# Fitting a nanobody to a URI domain protein

A glutamate on one of the target's strands, next in sequence to a tryptophan, places a negative charge in a binding site that mixes polar and hydrophobic side chains. The target is a putative endonuclease containing a URI domain, from Bacteroidota, and the sequence used may be a single domain of it.

Target sequence: MFRPHYIYILRSQQDGTYYKGYTENYLRRLAEHNNGKSEFTSGKIPWELIYVEELPDIRSALIREKKLKKCKKEYFEWLVLQSSNVLNGNS

Starting nanobody: QVQLVESGGGLVQAGGSLRLSCAVSGRIPGIRRMGWFRQAPGKEREFVATINAIQGYTLYADSVKGRFTISRDTAKNMVFLQMNSLKIEDTALYYCAVARRPQPLSGMREDKVDYWGQGTQVTVSS

Here is the predicted structure of the unmutated complex.
Amino acid sequence: MFRPHYIYILRSQQDGTYYKGYTENYLRRLAEHNNGKSEFTSGKIPWELIYVEELPDIRSALIREKKLKKCKKEYFEWLVLQSSNVLNGNS
Amino acid sequence: QVQLVESGGGLVQAGGSLRLSCAVSGRIPGIRRMGWFRQAPGKEREFVATINAIQGYTLYADSVKGRFTISRDTAKNMVFLQMNSLKIEDTALYYCAVARRPQPLSGMREDKVDYWGQGTQVTVSS
């Protein structure tokens, strides 16, 4: 069974806080966050989706997610511009 | 080659309405925000409105809240600014703006805009 594995990064429109997560459907997950369906993110709605990366399997995705949780803001400012960001699209 | 082309400007009486359009020709990968700035004679260019390209959230300068509405047509790669209840103070050259770079929480920064249109004049008379 082929299922996509995404890691994603949100930025709070309230205060700029970053949230990192894993999902198989990043648009649905974004809507869940912004509808208050997640305890950790409901206090800082609305959230902006800034980064999505597809990984080949869930293990790779979870490893990547853990790395992102240790990264500083400056790294994300660079990362969102990279070709790995699904939101940039292919031209 | 990427071009942003504004249209819909003109002369209108105070209290009237105009709708500005901006067409993006060519491809801009990774658009984060689309928006409008304006520059009145002798003043700095200022932020007016923006729409998040992915989620559709809108942000407005305080001076235009409740009177202006930004929207987009994703299929046609267009952004619009509906301007109602126009005031003489709204007279300005209006610029379409597109950003691929992260933007501030309050709107768009001029120095973080990646593409600009040539501008369309809006003149509000008494």

None of these binders has been made or assayed, so all structures and binding effects are predictions. Residues are numbered sequentially along each chain, not by an antibody scheme.

The glutamate is target Glu48, which in the starting model meets binder Arg33, Asn52 and Gln55. Of the nanobody's three binding loops, CDR1 reaches target Val80 and Asn88, CDR2 lies along target Pro46 to Leu49, and CDR3 extends to target Arg11, Gln13 and Asp15. Each step mutates the running best, initially the starting nanobody, and is judged against it.

Step 1. Tyr57 to Phe, in CDR2, ranks worse. The tyrosine rests against target Pro46, whereas the variant cannot be placed on the target with confidence. Phenylalanine keeps the ring and lacks only the hydroxyl, so that contact does not explain the result.

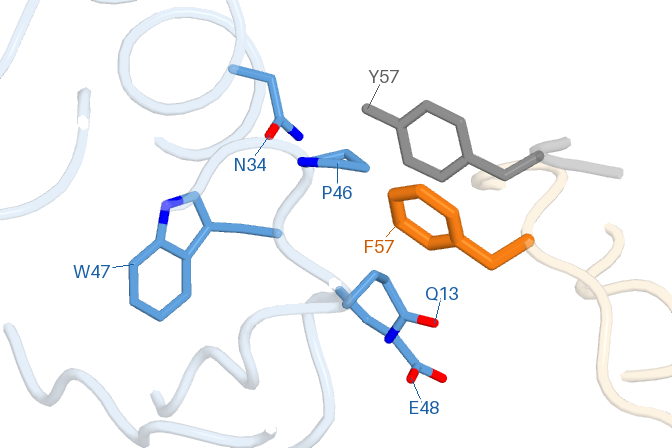
Tyr57 to Phe, with the old side chain in gray, the new one in orange, and target residues including Pro46, Trp47 and Glu48 in blue. These views use one predicted model apiece and draw its polar contacts as dashes; the text follows the consensus of the predictions, so the two can differ.

Step 2. With Gly30 to Leu in CDR1, the modelled interface deteriorates. The glycine backbone forms a hydrogen bond with the backbone of target Asn88, and the mutant has no reliable binding position. Glycine allows close approaches and unusual backbone angles, either of which this bond may require.

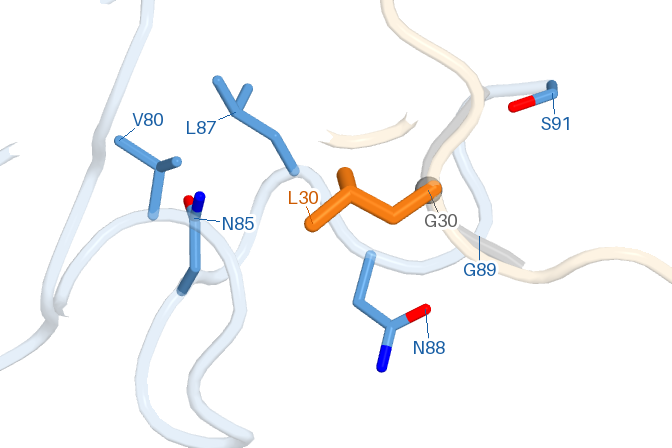
Gly30 to Leu, near target Val80, Leu87 and Asn88.

Step 3. Arg27 to Ala in CDR1 and Leu105 to Arg in CDR3 leave the ranking about the same. Binder Arg27 only grazes target Ser91, and alanine makes no lasting contact. Binder Leu105 lies against target Arg11, Gln13 and Asp15; its replacement lies against Gln13, Asp15 and Gly16 and hydrogen bonds with Gln13 and the Gln14 backbone. This polar target loop seems to accommodate a long, hydrogen-donating side chain, but neither mutation is kept.

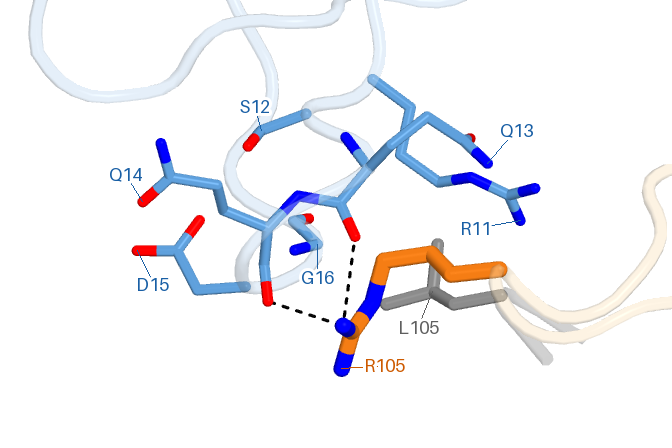
Leu105 to Arg, beside target Arg11 through Gly16.

Step 4. The CDR1 pair Pro29 to Ser and Arg32 to His ranks worse. Beforehand, the proline brushes target Asn88, while the arginine hydrogen bonds to Asn88 and the backbone of target Val80. Afterward, the binder's placement is uncertain. Histidine may fail to replace the arginine's contacts, or serine may loosen the loop; the two effects cannot be separated.

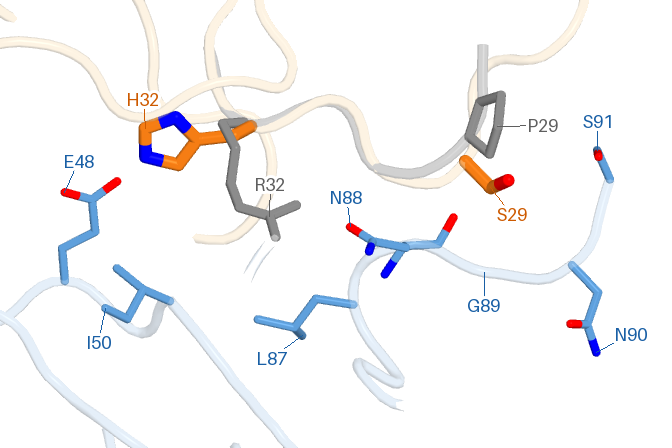
Pro29 to Ser and Arg32 to His, laid onto the earlier pose near target Ile50, Leu87 and Asn88.

Step 5. Combining Gly30 to Asn in CDR1 with Leu105 to Glu in CDR3 makes the modelled interface deteriorate. No dependable arrangement replaces the one in which glycine bonds to target Asn88 and leucine covers target Arg11, Gln13 and Asp15. Asparagine may crowd CDR1, and glutamate may be repelled by target Asp15, though either could be responsible alone.

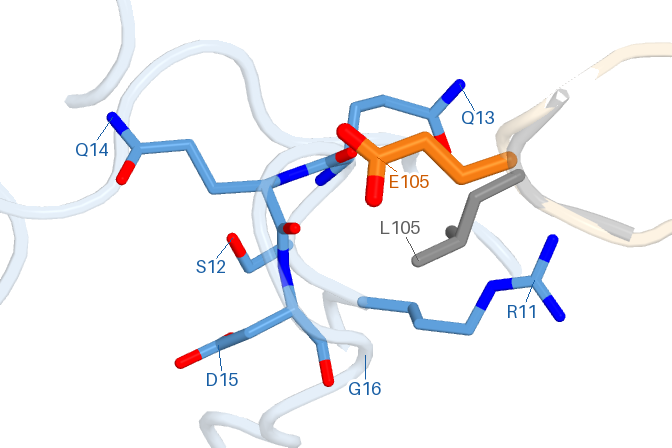
Leu105 to Glu, superimposed on the earlier pose beside target Arg11, Gln13 and Asp15.

Step 6. Gly30 to Tyr, in CDR1, ranks worse. The model no longer settles on a complex, leaving the backbone bond to target Asn88 in doubt. Aliphatic, amide and aromatic replacements have now all appeared in poorer designs, which suggests that the absence of a side chain is what suits this position.

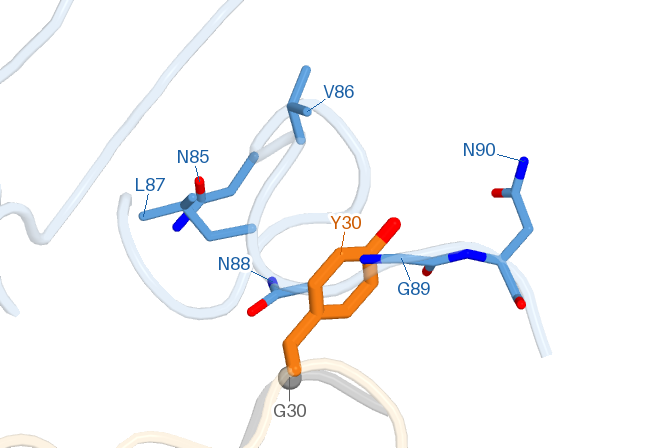
Gly30 to Tyr, alongside target Asn85 through Asn90.

Step 7. Arg33 to Tyr in CDR1, together with Ile54 to Thr in CDR2, leaves the ranking essentially unchanged. The arginine has a salt bridge to target Glu48 but sits near the like charge of target Arg11. Tyrosine removes that charge and meets Glu48 through packing and a hydrogen bond, while threonine gives up the isoleucine's contact with target Leu87. Elsewhere, binder Pro29 and Arg101 gain packing against target Asn88 and Leu81, respectively, but binder Arg32 loses its hydrogen bonds and binder Pro102 leaves target Val80. Gains and losses apparently cancel, and the starting design remains the running best.

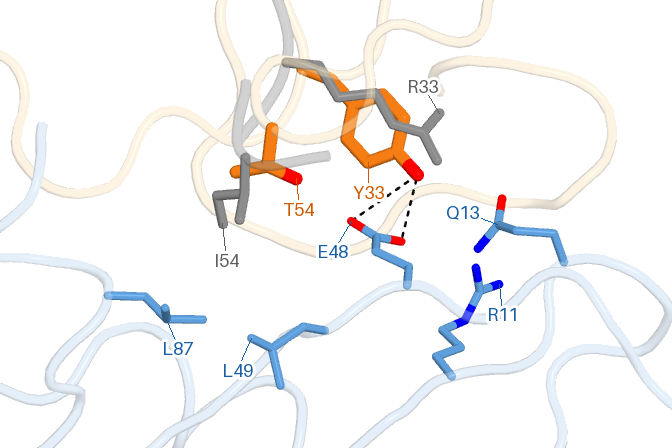
Arg33 to Tyr and Ile54 to Thr, with target Arg11, Glu48 and Leu87.

Step 8. After Gln55 to His in CDR2, the modelled interface deteriorates sharply. Glutamine fits against target Leu30 and Glu48 and hydrogen bonds to the backbone of target Trp47 and Leu49. The histidine variant finds no convincing position. A flexible amide can both donate and accept hydrogen bonds along a strand, and a rigid ring probably cannot reproduce its fit.

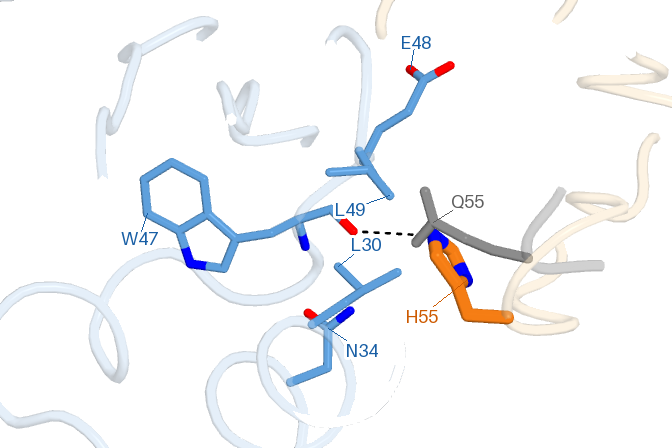
Gln55 to His, facing target Leu30, Trp47, Glu48 and Leu49.

Step 9. Arg100 to Leu and Leu105 to Val, both in CDR3, rank far worse. The arginine has only a glancing contact with target Leu81, whereas the original leucine spans target Arg11, Gln13 and Asp15. The variant cannot be docked reliably. Valine may be too short for that surface, or the arginine may support the shape of CDR3.

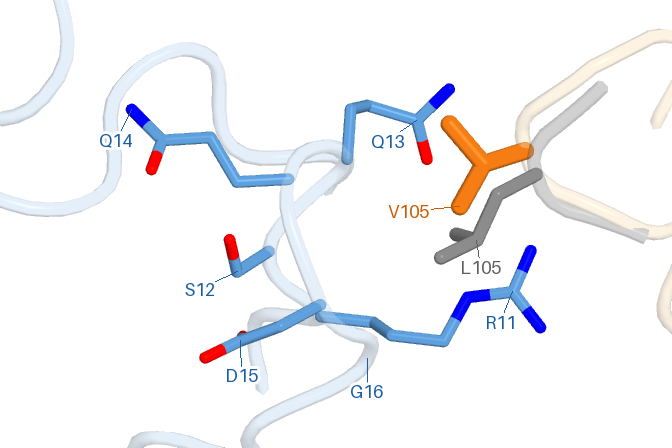
Leu105 to Val, laid onto the earlier pose next to target Arg11, Gln13 and Asp15.

Step 10. With Asn52 to Thr and Tyr57 to Phe in CDR2, the modelled interface improves. The asparagine's hydrogen bond to target Glu48 gives way to a faint threonine contact, and the ring at position 57 stays against target Pro46. Binder Gln55 loses its bonds to the target backbone, while binder Arg101 and Pro102 gain packing against target Leu81 and Glu77, respectively. Since Phe57 alone ranks worse in step 1, Thr52 makes the difference in this pairing, perhaps by letting the binder settle differently. Both mutations enter the running best.

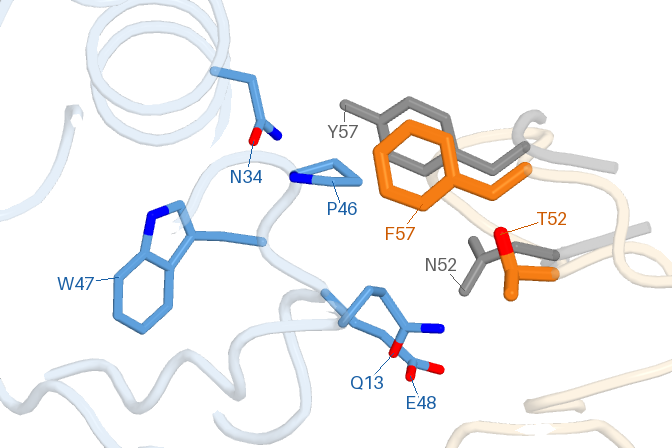
Asn52 to Thr and Tyr57 to Phe, near target Pro46, Trp47 and Glu48.

Step 11. Phe57 to Tyr in CDR2, paired with Pro104 to Arg in CDR3, ranks far worse. In the running best, the phenylalanine leans on target Pro46 and the proline skims target Arg11; the variant's orientation is unresolved. The new arginine could be repelled by target Arg11, or losing proline could relax CDR3. A cost from restoring the hydroxyl alongside binder Thr52 cannot be excluded.

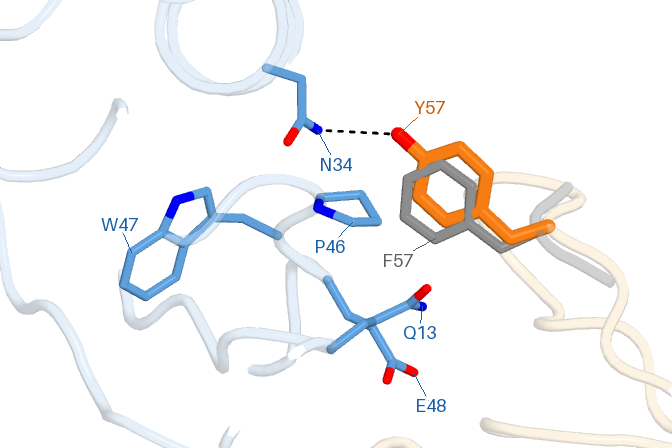
Phe57 to Tyr, beside target Pro46, Trp47 and Glu48.

Step 12. The mutation Leu59 to Phe, in CDR2, ranks worse. Both side chains make only marginal contact with target Gln13, so the contacts offer no explanation.

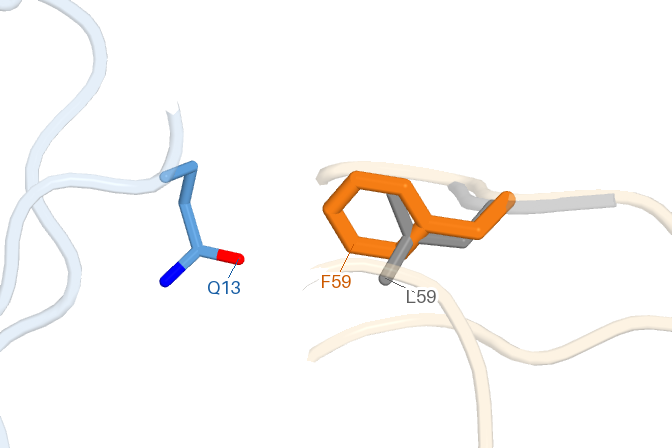
Leu59 to Phe, with target Gln13.

Step 13. Pro102 to His in CDR3 causes the modelled interface to deteriorate. Proline sits against target Glu77 and Val80. Histidine instead hydrogen bonds to target Arg11 and Tyr18 and presses against Arg11 and Ile50, while binder Gln55 and Phe57 gain contacts with target Trp47. These additions bring no net benefit, possibly because the proline's own packing or its restraint of the loop matters more.

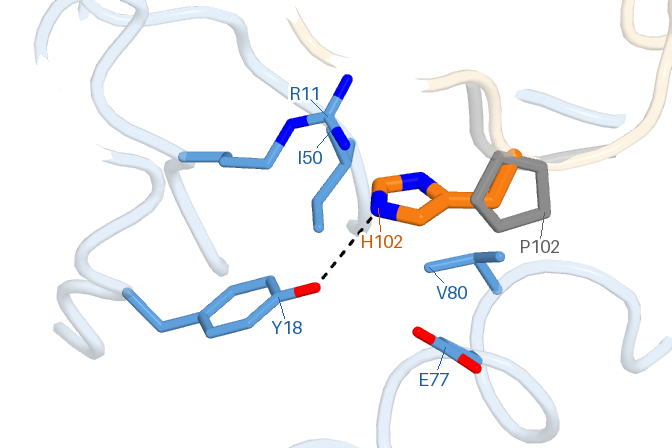
Pro102 to His, among target Arg11, Tyr18, Ile50, Glu77 and Val80.

Step 14. Gln55 to Ile, in CDR2, ranks far worse. The glutamine lies against target Glu48, and the mutant has no trustworthy placement. Because the running best already lacks the glutamine's bonds to the target backbone, their loss cannot be the explanation. Taken with step 8, the result suggests a need for a slender, flexible, polar side chain.

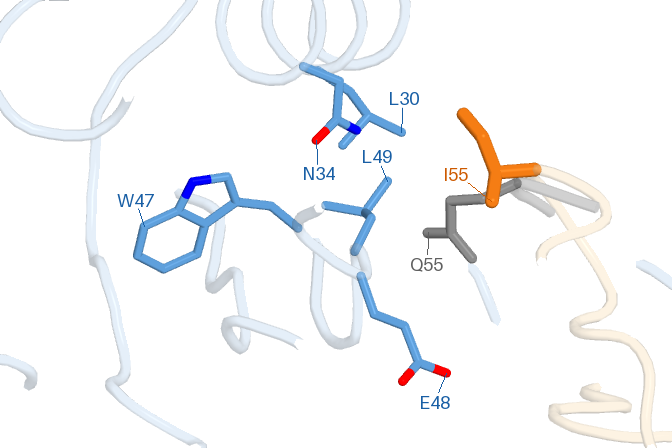
Gln55 to Ile, superimposed on the earlier pose near target Leu30, Trp47 and Glu48.

Step 15. Together, Thr52 to Ser in CDR2 and Gln103 to Ile in CDR3 rank worse. Serine, like threonine, scarcely reaches target Glu48. The hydrogen bond from the backbone of binder residue 103 to target Arg11 fades to a light touch. Binder Leu105 also loses target Arg11 and Gly16, and binder Pro102 loses target Glu77. Although binder Gln55 regains its bonds to the target backbone and Phe57 meets target Trp47, the loosening of CDR3 seems to outweigh this. Neither mutation can be blamed individually.

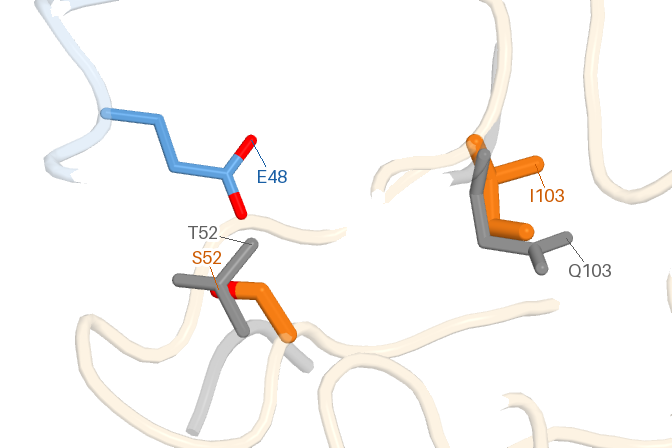
Thr52 to Ser and Gln103 to Ile, with target Glu48.

Step 16. Arg32 to Leu, in CDR1, ranks far better. The arginine's hydrogen bonds to target Asn88 and the Val80 backbone are exchanged for leucine packing against target Ile50. Binder Arg27 now bonds to the backbone of target Asn88, and binder Thr52 and Arg100 settle against target Glu48 and Leu81, respectively. Binder Pro102 loses target Val80, and binder Leu105 loses target Arg11. A compact nonpolar side chain probably suits this hydrophobic patch better than a charged one, which is costly to draw out of water. The mutation is kept.

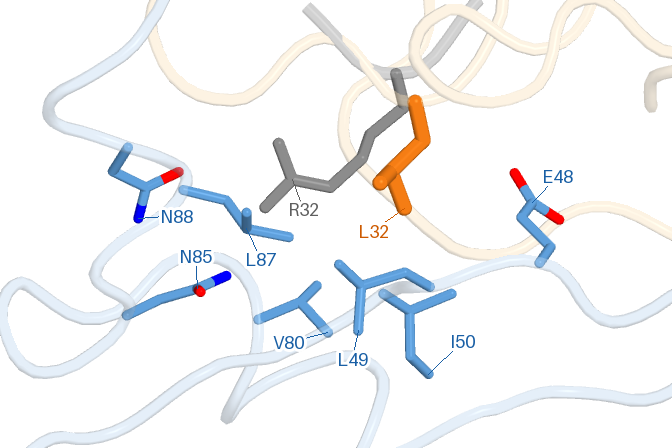
Arg32 to Leu, near target Ile50, Val80, Leu87 and Asn88.

The best design overall carries Arg32 to Leu, Asn52 to Thr and Tyr57 to Phe. It ranks far better than the starting nanobody, and its interface is predicted with moderate confidence.

Final sequence: QVQLVESGGGLVQAGGSLRLSCAVSGRIPGILRMGWFRQAPGKEREFVATITAIQGFTLYADSVKGRFTISRDTAKNMVFLQMNSLKIEDTALYYCAVARRPQPLSGMREDKVDYWGQGTQVTVSS

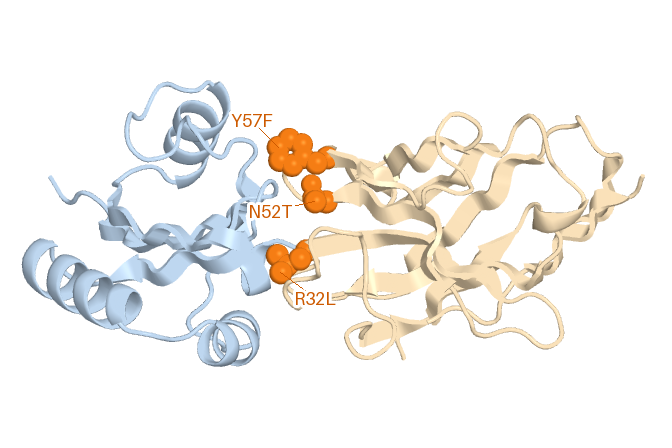
The whole final complex, with the target in pale blue, the binder in pale orange, and binder Leu32, Thr52 and Phe57 as orange spheres.

Against this target, the predictions most clearly favor an aliphatic side chain at binder position 32, where leucine meets target Ile50. In CDR2 they favor glutamine at 55 against target Glu48, and threonine at 52 combined with phenylalanine at 57, whose ring covers target Pro46. Binder Arg33 and Lys112 supply salt bridges to target Glu48 and Glu77, respectively, although the first appears replaceable. In CDR3, the preferred pattern keeps proline at 102 against target Glu77, glutamine at 103 with its backbone bonded to target Arg11, and a side chain with some reach at 105, leucine or possibly arginine, over target Gln13 to Gly16.

The predictions disfavor larger residues in place of binder Gly30, histidine or isoleucine at 55, phenylalanine at 59 and histidine at 102. Arginine at 104 and valine or glutamate at 105 are also suspect, though seen only in paired mutations. Overall, the models favor well-matched packing over added hydrogen bonds: both improvements give up a side-chain hydrogen bond to the target and gain packing contacts.